The starting design was a 70-residue helical minibinder, and it sat in no clearly defined way on its target, a macro domain-containing protein. Every structure here was computed, and every effect on binding was judged from a modelled interface, with nothing measured.

The target had this sequence: MTSKVTDIFVFGSNLAGIHGAGAARFAVLHHGAIYGRGIGIQGRSYGIPTKGWKIETLPLEEISGYVERFKEFARSNPDWTFYITPIGCGLAGYKRPQIRPMFDGMPENCRFAETWEDADL

The binder began as: QNIEELEEFIKGLIEAIEDKELAEELRQMFKNKPSEETKRRLEELVKKYSGATRRILKALVILIELMIEQ

The two are predicted to dock like this:
Amino acid sequence: MTSKVTDIFVFGSNLAGIHGAGAARFAVLHHGAIYGRGIGIQGRSYGIPTKGWKIETLPLEEISGYVERFKEFARSNPDWTFYITPIGCGLAGYKRPQIRPMFDGMPENCRFAETWEDADL
Amino acid sequence: QNIEELEEFIKGLIEAIEDKELAEELRQMFKNKPSEETKRRLEELVKKYSGATRRILKALVILIELMIEQ
């Protein structure tokens, strides 16, 4: 019995892979994110784009498409556990209720990180 | 997208550079108004490094292009 469980830090990225701030910078420092890679698995992290090639905030519809790609990837990797941060809710400027429903129907190996529980009340 | 946001990205990238003499050189380079000369000097630096440092320098080239467009 030698199965290995890998924890994957899921962060909001820009399409150019310029990981200079927020959760993306944290992912480079601690989870092996790769400068220049904007989408998908990188080290022990996964980038979901919330900003474009010029660091512009993406429309919710485009982010939702990238979230669907993430969910498909997570379903294909059931031995991994994905810890999802509140992508798009930092510098991209969206609120958690605008983003969180995109993750409805995520597979059982996905977890919301504790940072989703930060409340204004 | 705005200048303050781009400056935050630059600061974070420079802080990630292991070569602290290079990091300080970059900080000085970005203190002044960015220009095509700044971009050209940075592109020459890209050629001198490899690995993670080179990738950071390439990202800085992209950011300075965006700042010049501002």

The first mutant carried F9Y, in the binder's helix 1, and it ranked far better than the start. With phenylalanine there had been no reliable placement, whereas the tyrosine nestled among the target's loop residues I18, G20, A21, I55 and L91. The only addition was a hydroxyl, which suggested a site suited to an aromatic ring with a polar tip. This mutant became the parent sequence, the one to build on until another outranked it.

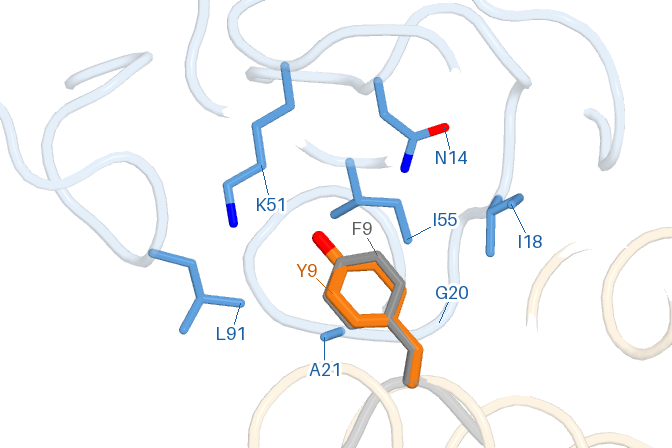
F9Y is shown near target I18, A21, K51 and I55, with the old side chain gray, the new one orange and target residues blue. Throughout, dashed lines are the polar contacts of just the one model drawn; the description keeps to bonds found in a majority of the models.

Next door, E8N ranked worse than the parent sequence. The glutamate had rested against target A21, while the shorter asparagine only grazed G20 and A21. The lost reach may have mattered, although the negative charge went with it.

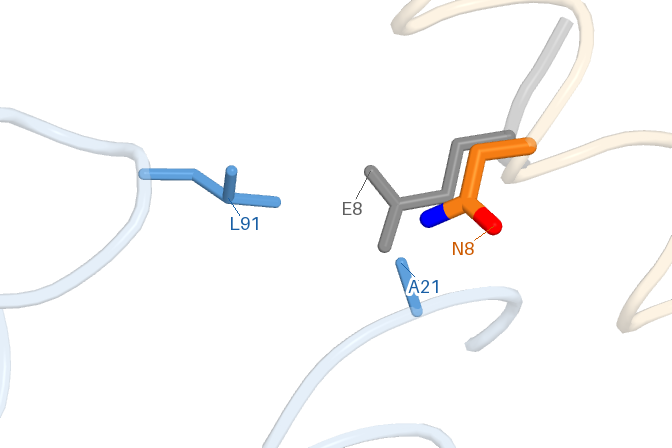
E8N is shown with target A21 and L91.

The double mutant E5D/I62V was predicted to impair binding severely. In the parent sequence, E5 on helix 1 formed a salt bridge with target K51, and I62 on helix 4 leaned on target I18. Each substitution kept the chemistry but removed a carbon, and the binder no longer had a convincing placement. Either shortening could have been responsible.

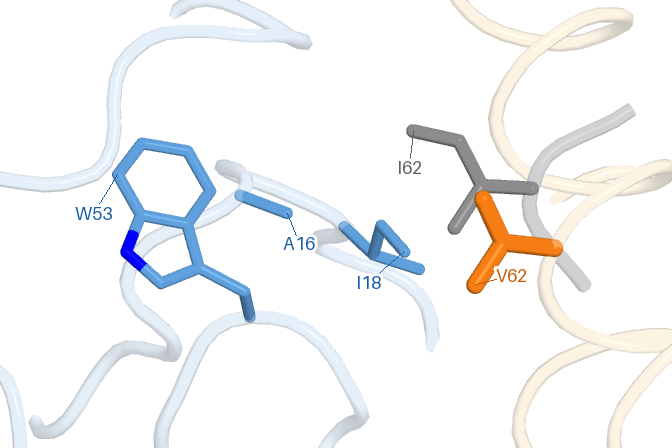
I62V is shown beside target A16, I18 and W53.

L6R, in helix 1, ranked far worse. The leucine had only brushed target I55, yet with arginine the modelled complex became uncertain. So light a contact hardly explained the result, and the long, charged side chain may instead have disturbed the binder's own packing.

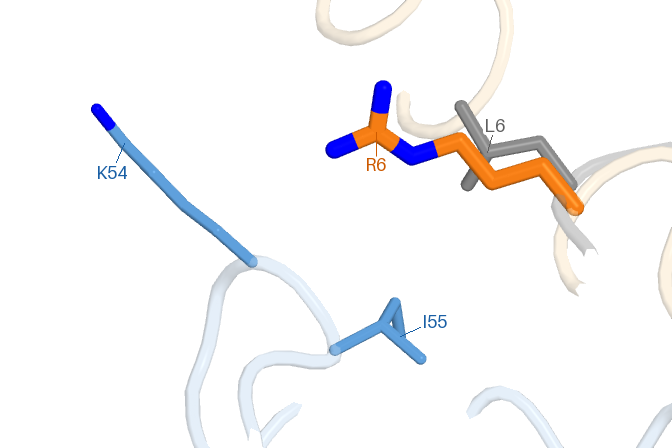
L6R appears with target K54 and I55.

With E69D, near the end of helix 4, the ranking was essentially unchanged. The glutamate had just reached target K54, and the aspartate kept no lasting contact. Elsewhere, binder E5 settled against target L91 and binder R55 hydrogen-bonded to the backbone of target Y35, with no net benefit. Position 69 looked peripheral, and the parent sequence stayed as it was.

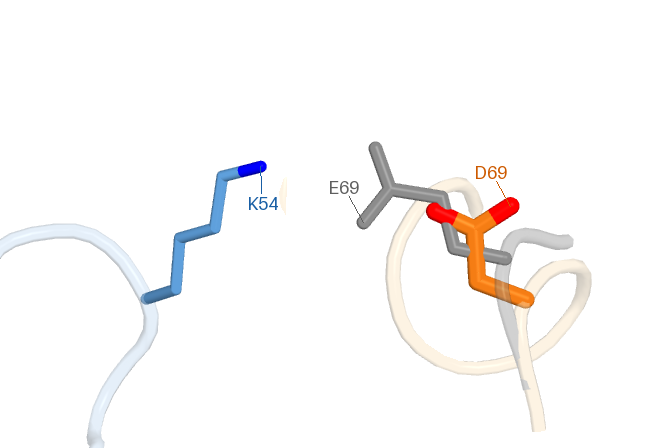
E69D is drawn with target K54.

E5Y was predicted to impair binding. The substitution traded the salt bridge to target K51 for packing against target L91, and binder Y9 picked up a hydrogen bond to K51. Apparently those new contacts did not make up for losing a negative charge beside the lysine.

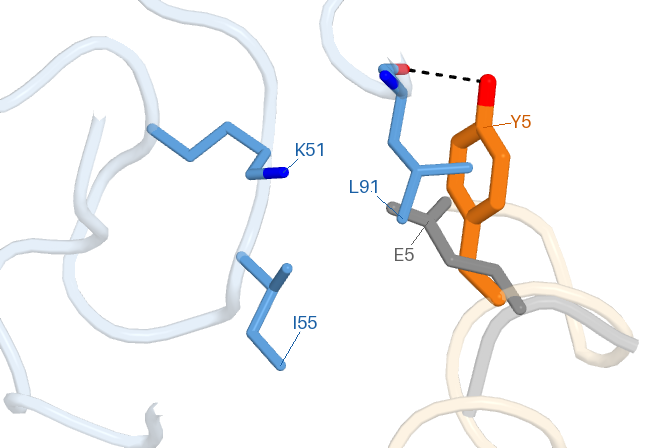
E5Y is shown among target K51, I55 and L91.

On helix 4, L66Y ranked worse than the parent sequence. Leucine and tyrosine both lay against target K54, and the mutant even added contact between binder E5 and target L91. The contacts left this decline unexplained, and the leucine stayed.

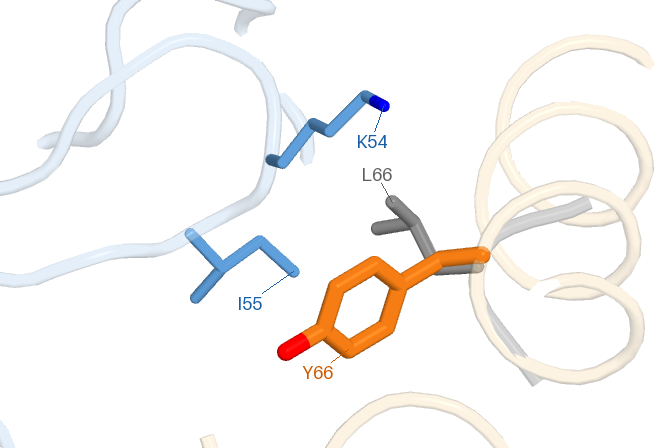
L66Y appears beside target K54 and I55.

Y9H/G12P ranked far worse. Binder Y9 had filled the site lined by target I18, G20, A21, I55 and L91, and binder G12 had skimmed target G20 and R25, but the mutant could not be placed with confidence. Histidine offered a smaller, more polar ring, and proline probably strained helix 1, since it lacks the backbone hydrogen that helices rely on. Their effects could not be separated.

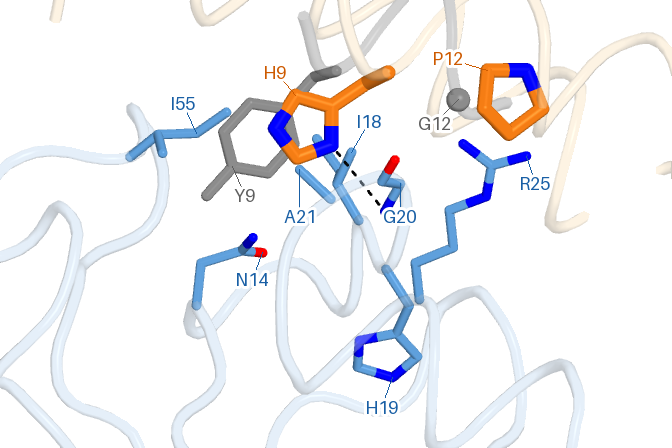
Y9H/G12P is shown with target I18, G20, A21, R25 and I55.

A large loss in binding was predicted for I56T. This helix 4 isoleucine had pressed against the ring of target Y35, and with threonine no dependable arrangement emerged. Threonine kept the branched shape but was smaller and polar, so the position seemed to need a substantial hydrophobic surface.

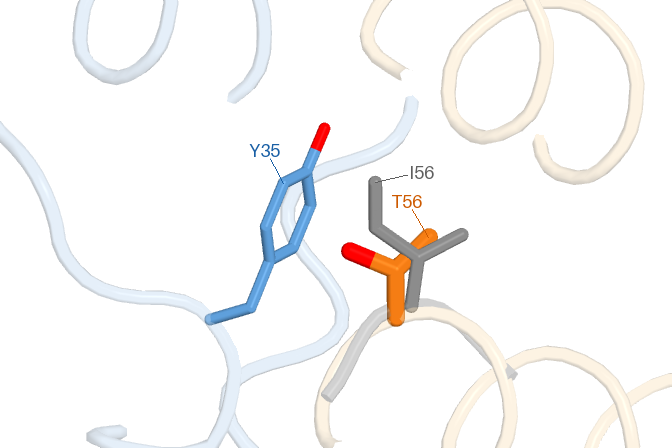
I56T is drawn next to target Y35.

L13E ranked far worse than the parent sequence. From helix 1, the leucine had contacted both G20 and Y35 of the target, whereas glutamate left the binder without a settled position. A likely reason was the cost of stripping water from a carboxylate in a spot with no evident countercharge.

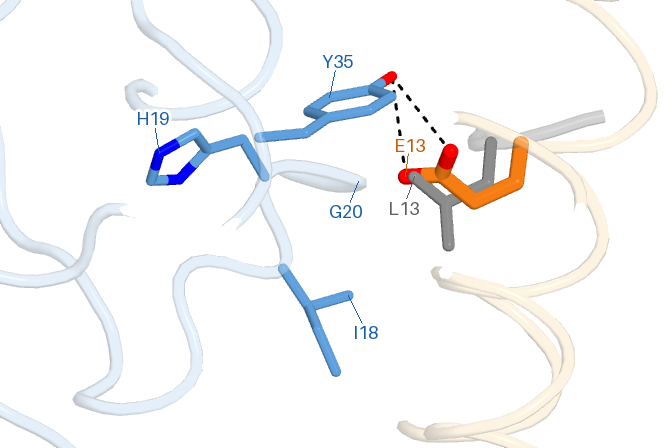
L13E appears with target I18, H19, G20 and Y35.

L63W was predicted to impair binding greatly. Like its neighbour I62, binder L63 had packed against target I18, and the tryptophan mutant had no trustworthy docking. Being hydrophobic was evidently not enough, perhaps because the indole was too large for the space.

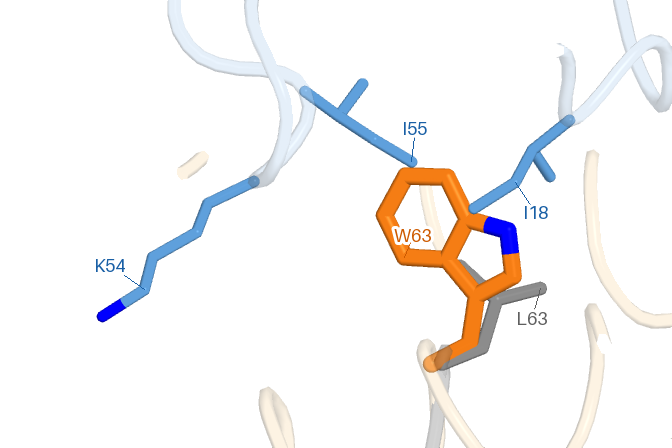
L63W is laid onto the parent sequence's pose, with target I18, K54 and I55.

A59G, in helix 4, ranked far better. Alanine had sat directly against target I18, and glycine only grazed it. Meanwhile binder E5 gained contact with target L91, and binder R55 hydrogen-bonded to the backbone of target Y35. Those same gains had brought no benefit with E69D, so they were unlikely to be the whole explanation. Removing the methyl may have let target I18 sit more comfortably against the helix, outweighing glycine's usual cost to helix stability. The parent sequence now carried F9Y/A59G.

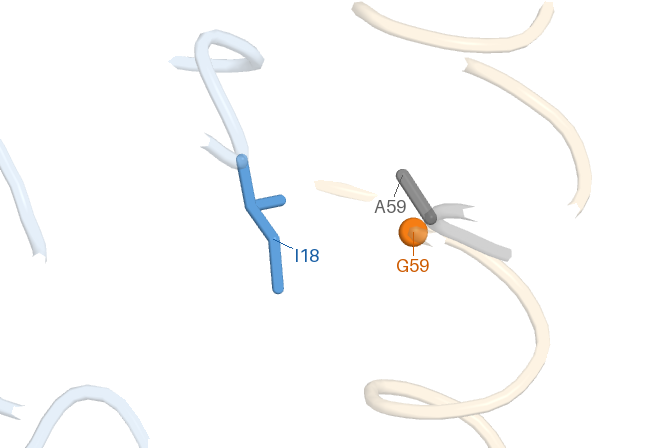
A59G is shown with target I18.

Against this new parent sequence, I56F/I62F ranked far worse. The binder's isoleucines had met target Y35 and I18, respectively, and with phenylalanines the binding mode was unresolved. The rigid rings may have crowded the face of helix 4, though neither could be blamed individually.

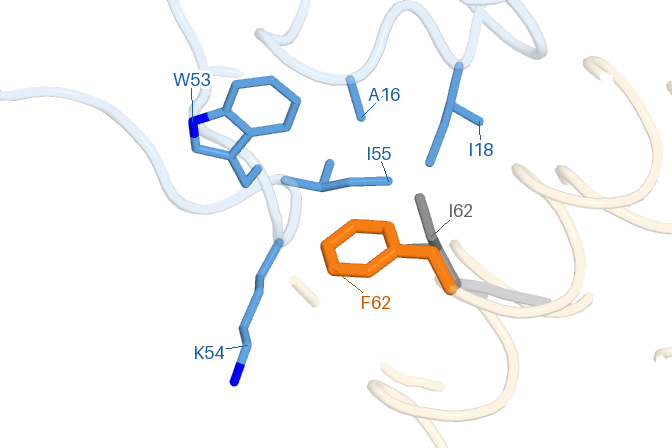
I62F is laid onto the parent sequence's pose, near target A16, I18, W53, K54 and I55.

G59I was predicted to impair binding sharply. Glycine's faint contact with target I18 gave way to a complex with no clear geometry. Since even alanine had ranked well below glycine, a branched side chain probably took up room that the target loop needed.

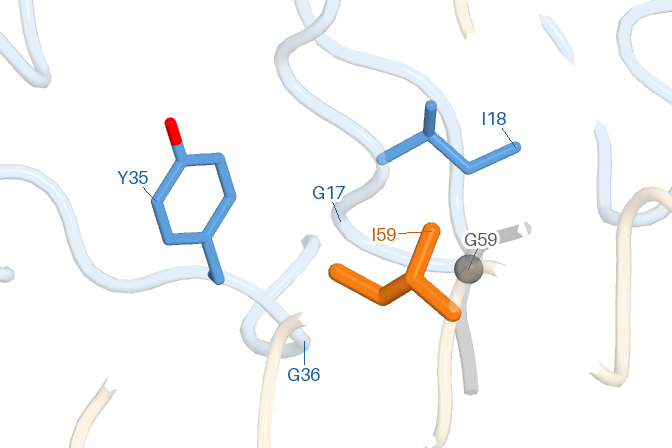
G59I appears with target G17, I18, Y35 and G36.

The pair L13F/L63R ranked far worse. In the parent sequence, binder L13 touched target I18, G20 and Y35, and binder L63 also met I18, but the mutant found no convincing seat. Added bulk at 13, a charge beside the target's isoleucine at 63, or both could have disrupted this hydrophobic cluster.

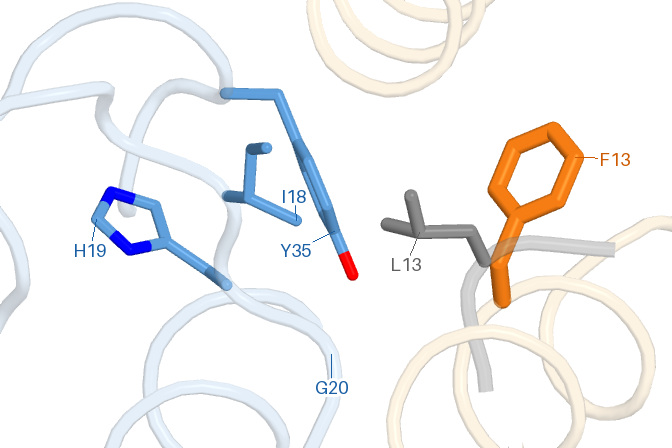
L13F is drawn among target I18, H19, G20 and Y35.

For A16I/L66F, the prediction was heavily impaired binding. Binder A16 had made only glancing contact with target Y35, and binder L66 had rested on target K54. With both enlarged, the binder's position became uncertain. Crowding was plausible, and a ring at 66 had already fared poorly in L66Y, but this pair did not isolate a cause.

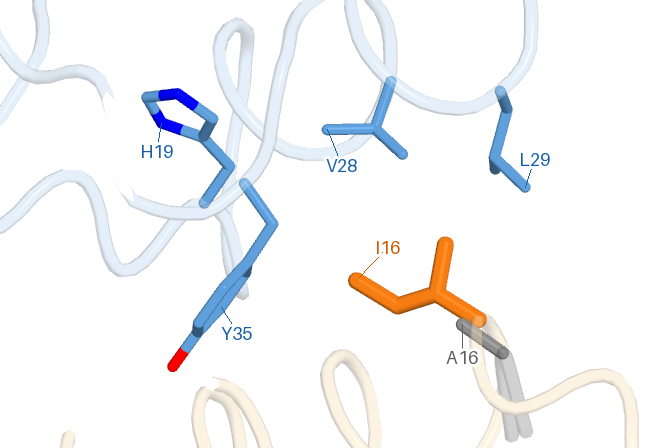
A16I is shown with target H19, V28, L29 and Y35.

R55V ranked far worse than the parent sequence. The binder's arginine had both lain against target Y35 and hydrogen-bonded to its backbone, and valine kept only the packing. Binder A16 gained firmer contact with Y35, while binder L63 lost target I18. The arginine's long reach and polar end therefore seemed to help hold helix 4 in place.

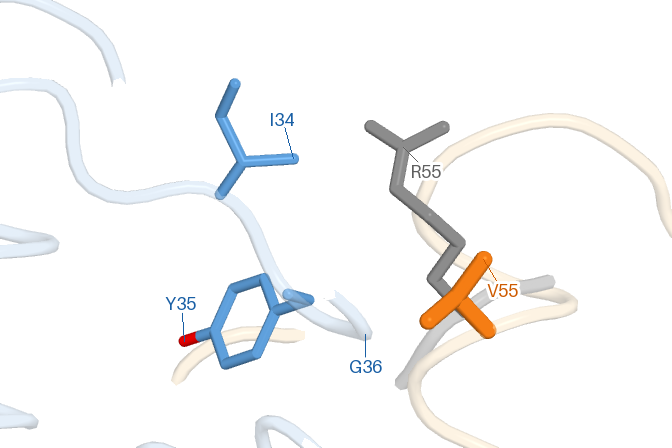
R55V appears beside target I34, Y35 and G36.

G59E was predicted to impair binding severely. Where glycine had skimmed target I18, glutamate brought both bulk and charge, and no reliable complex was modelled. Alanine, isoleucine and glutamate had all ranked below glycine, pointing to lack of space as their shared problem.

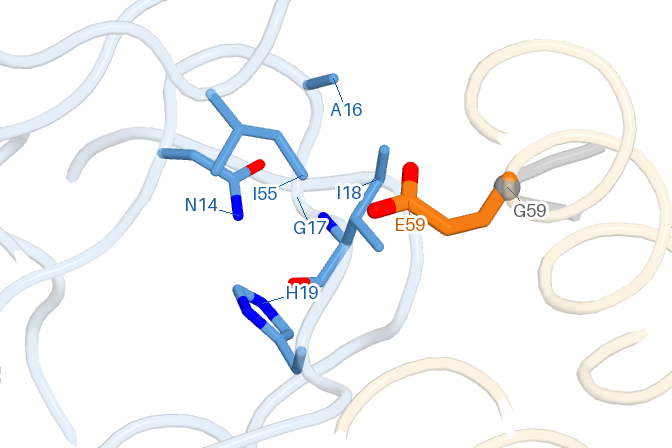
G59E is laid onto the parent sequence's pose, with target N14, A16, G17, I18, H19 and I55.

L13M/A16G, in helix 1, was predicted to improve binding. Methionine kept the leucine's contacts with target I18, G20 and Y35 and added H19, while glycine at 16 brushed Y35 much as alanine had. Binder Q1 also gained a hydrogen bond to the backbone of target K54, and binder Y9 gained one to target K51. The flexible, unbranched methionine may have followed the loop more closely, and glycine may have made room, but neither could be credited alone. Both substitutions were kept.

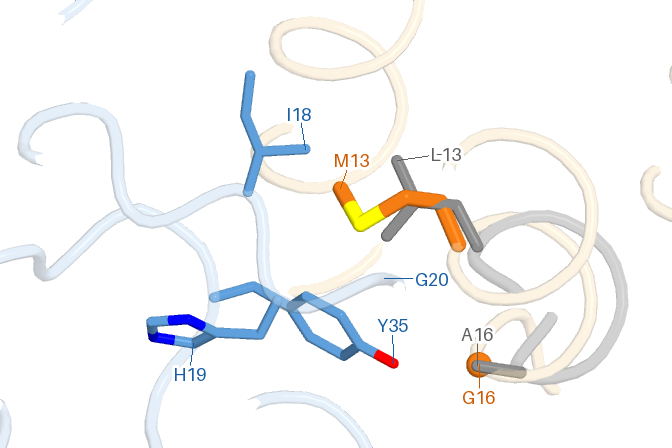
L13M/A16G is shown with target I18, H19, G20 and Y35.

The best design overall thus carried F9Y/L13M/A16G/A59G. It ranked far better than the start, and its interface was predicted with confidence.

Its sequence was: QNIEELEEYIKGMIEGIEDKELAEELRQMFKNKPSEETKRRLEELVKKYSGATRRILKGLVILIELMIEQ

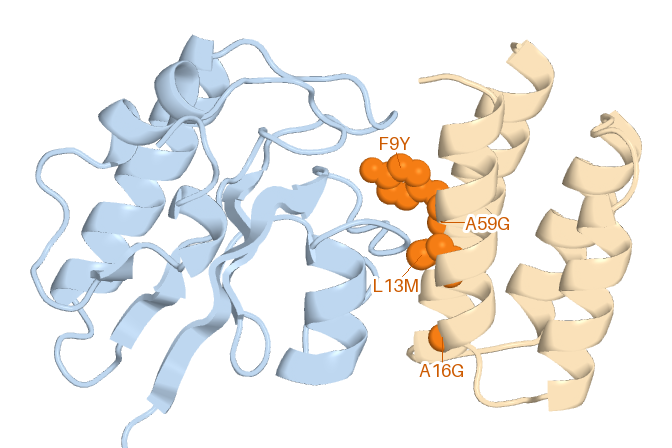
The whole final complex is shown with the target pale blue, the binder pale orange and the side chains that differ from the start as orange spheres.

Taken together, the predictions favored a binder that laid helices 1 and 4 across the target's loops, around I18 and Y35. On helix 1 they favored tyrosine at 9, with its ring against target G20, A21, I55 and L91 and a hydrogen bond to K51. They also favored glutamate at 5, to pair with that lysine, and at 8, to reach target A21. Position 13 did best as a flexible, hydrophobic methionine, in company with glycine at 16. Binder E15 formed a salt bridge with target R25, though its contribution was never tested.

On helix 4, the predictions favored glycine at 59, facing target I18, with the aliphatic I62 and L63 packed against that same residue. Target Y35 was best served by arginine at 55 and isoleucine at 56, and target K54 by leucine at 66. The things to avoid were any side chain at 59, a charge at 6 or 13, a small polar residue at 56 and large rings at 63 or 66. Proline within helix 1 and resizing at 62 were also suspect, though tried only in pairs. In these models, a close fit to the target's loops counted for more than added hydrophobic bulk.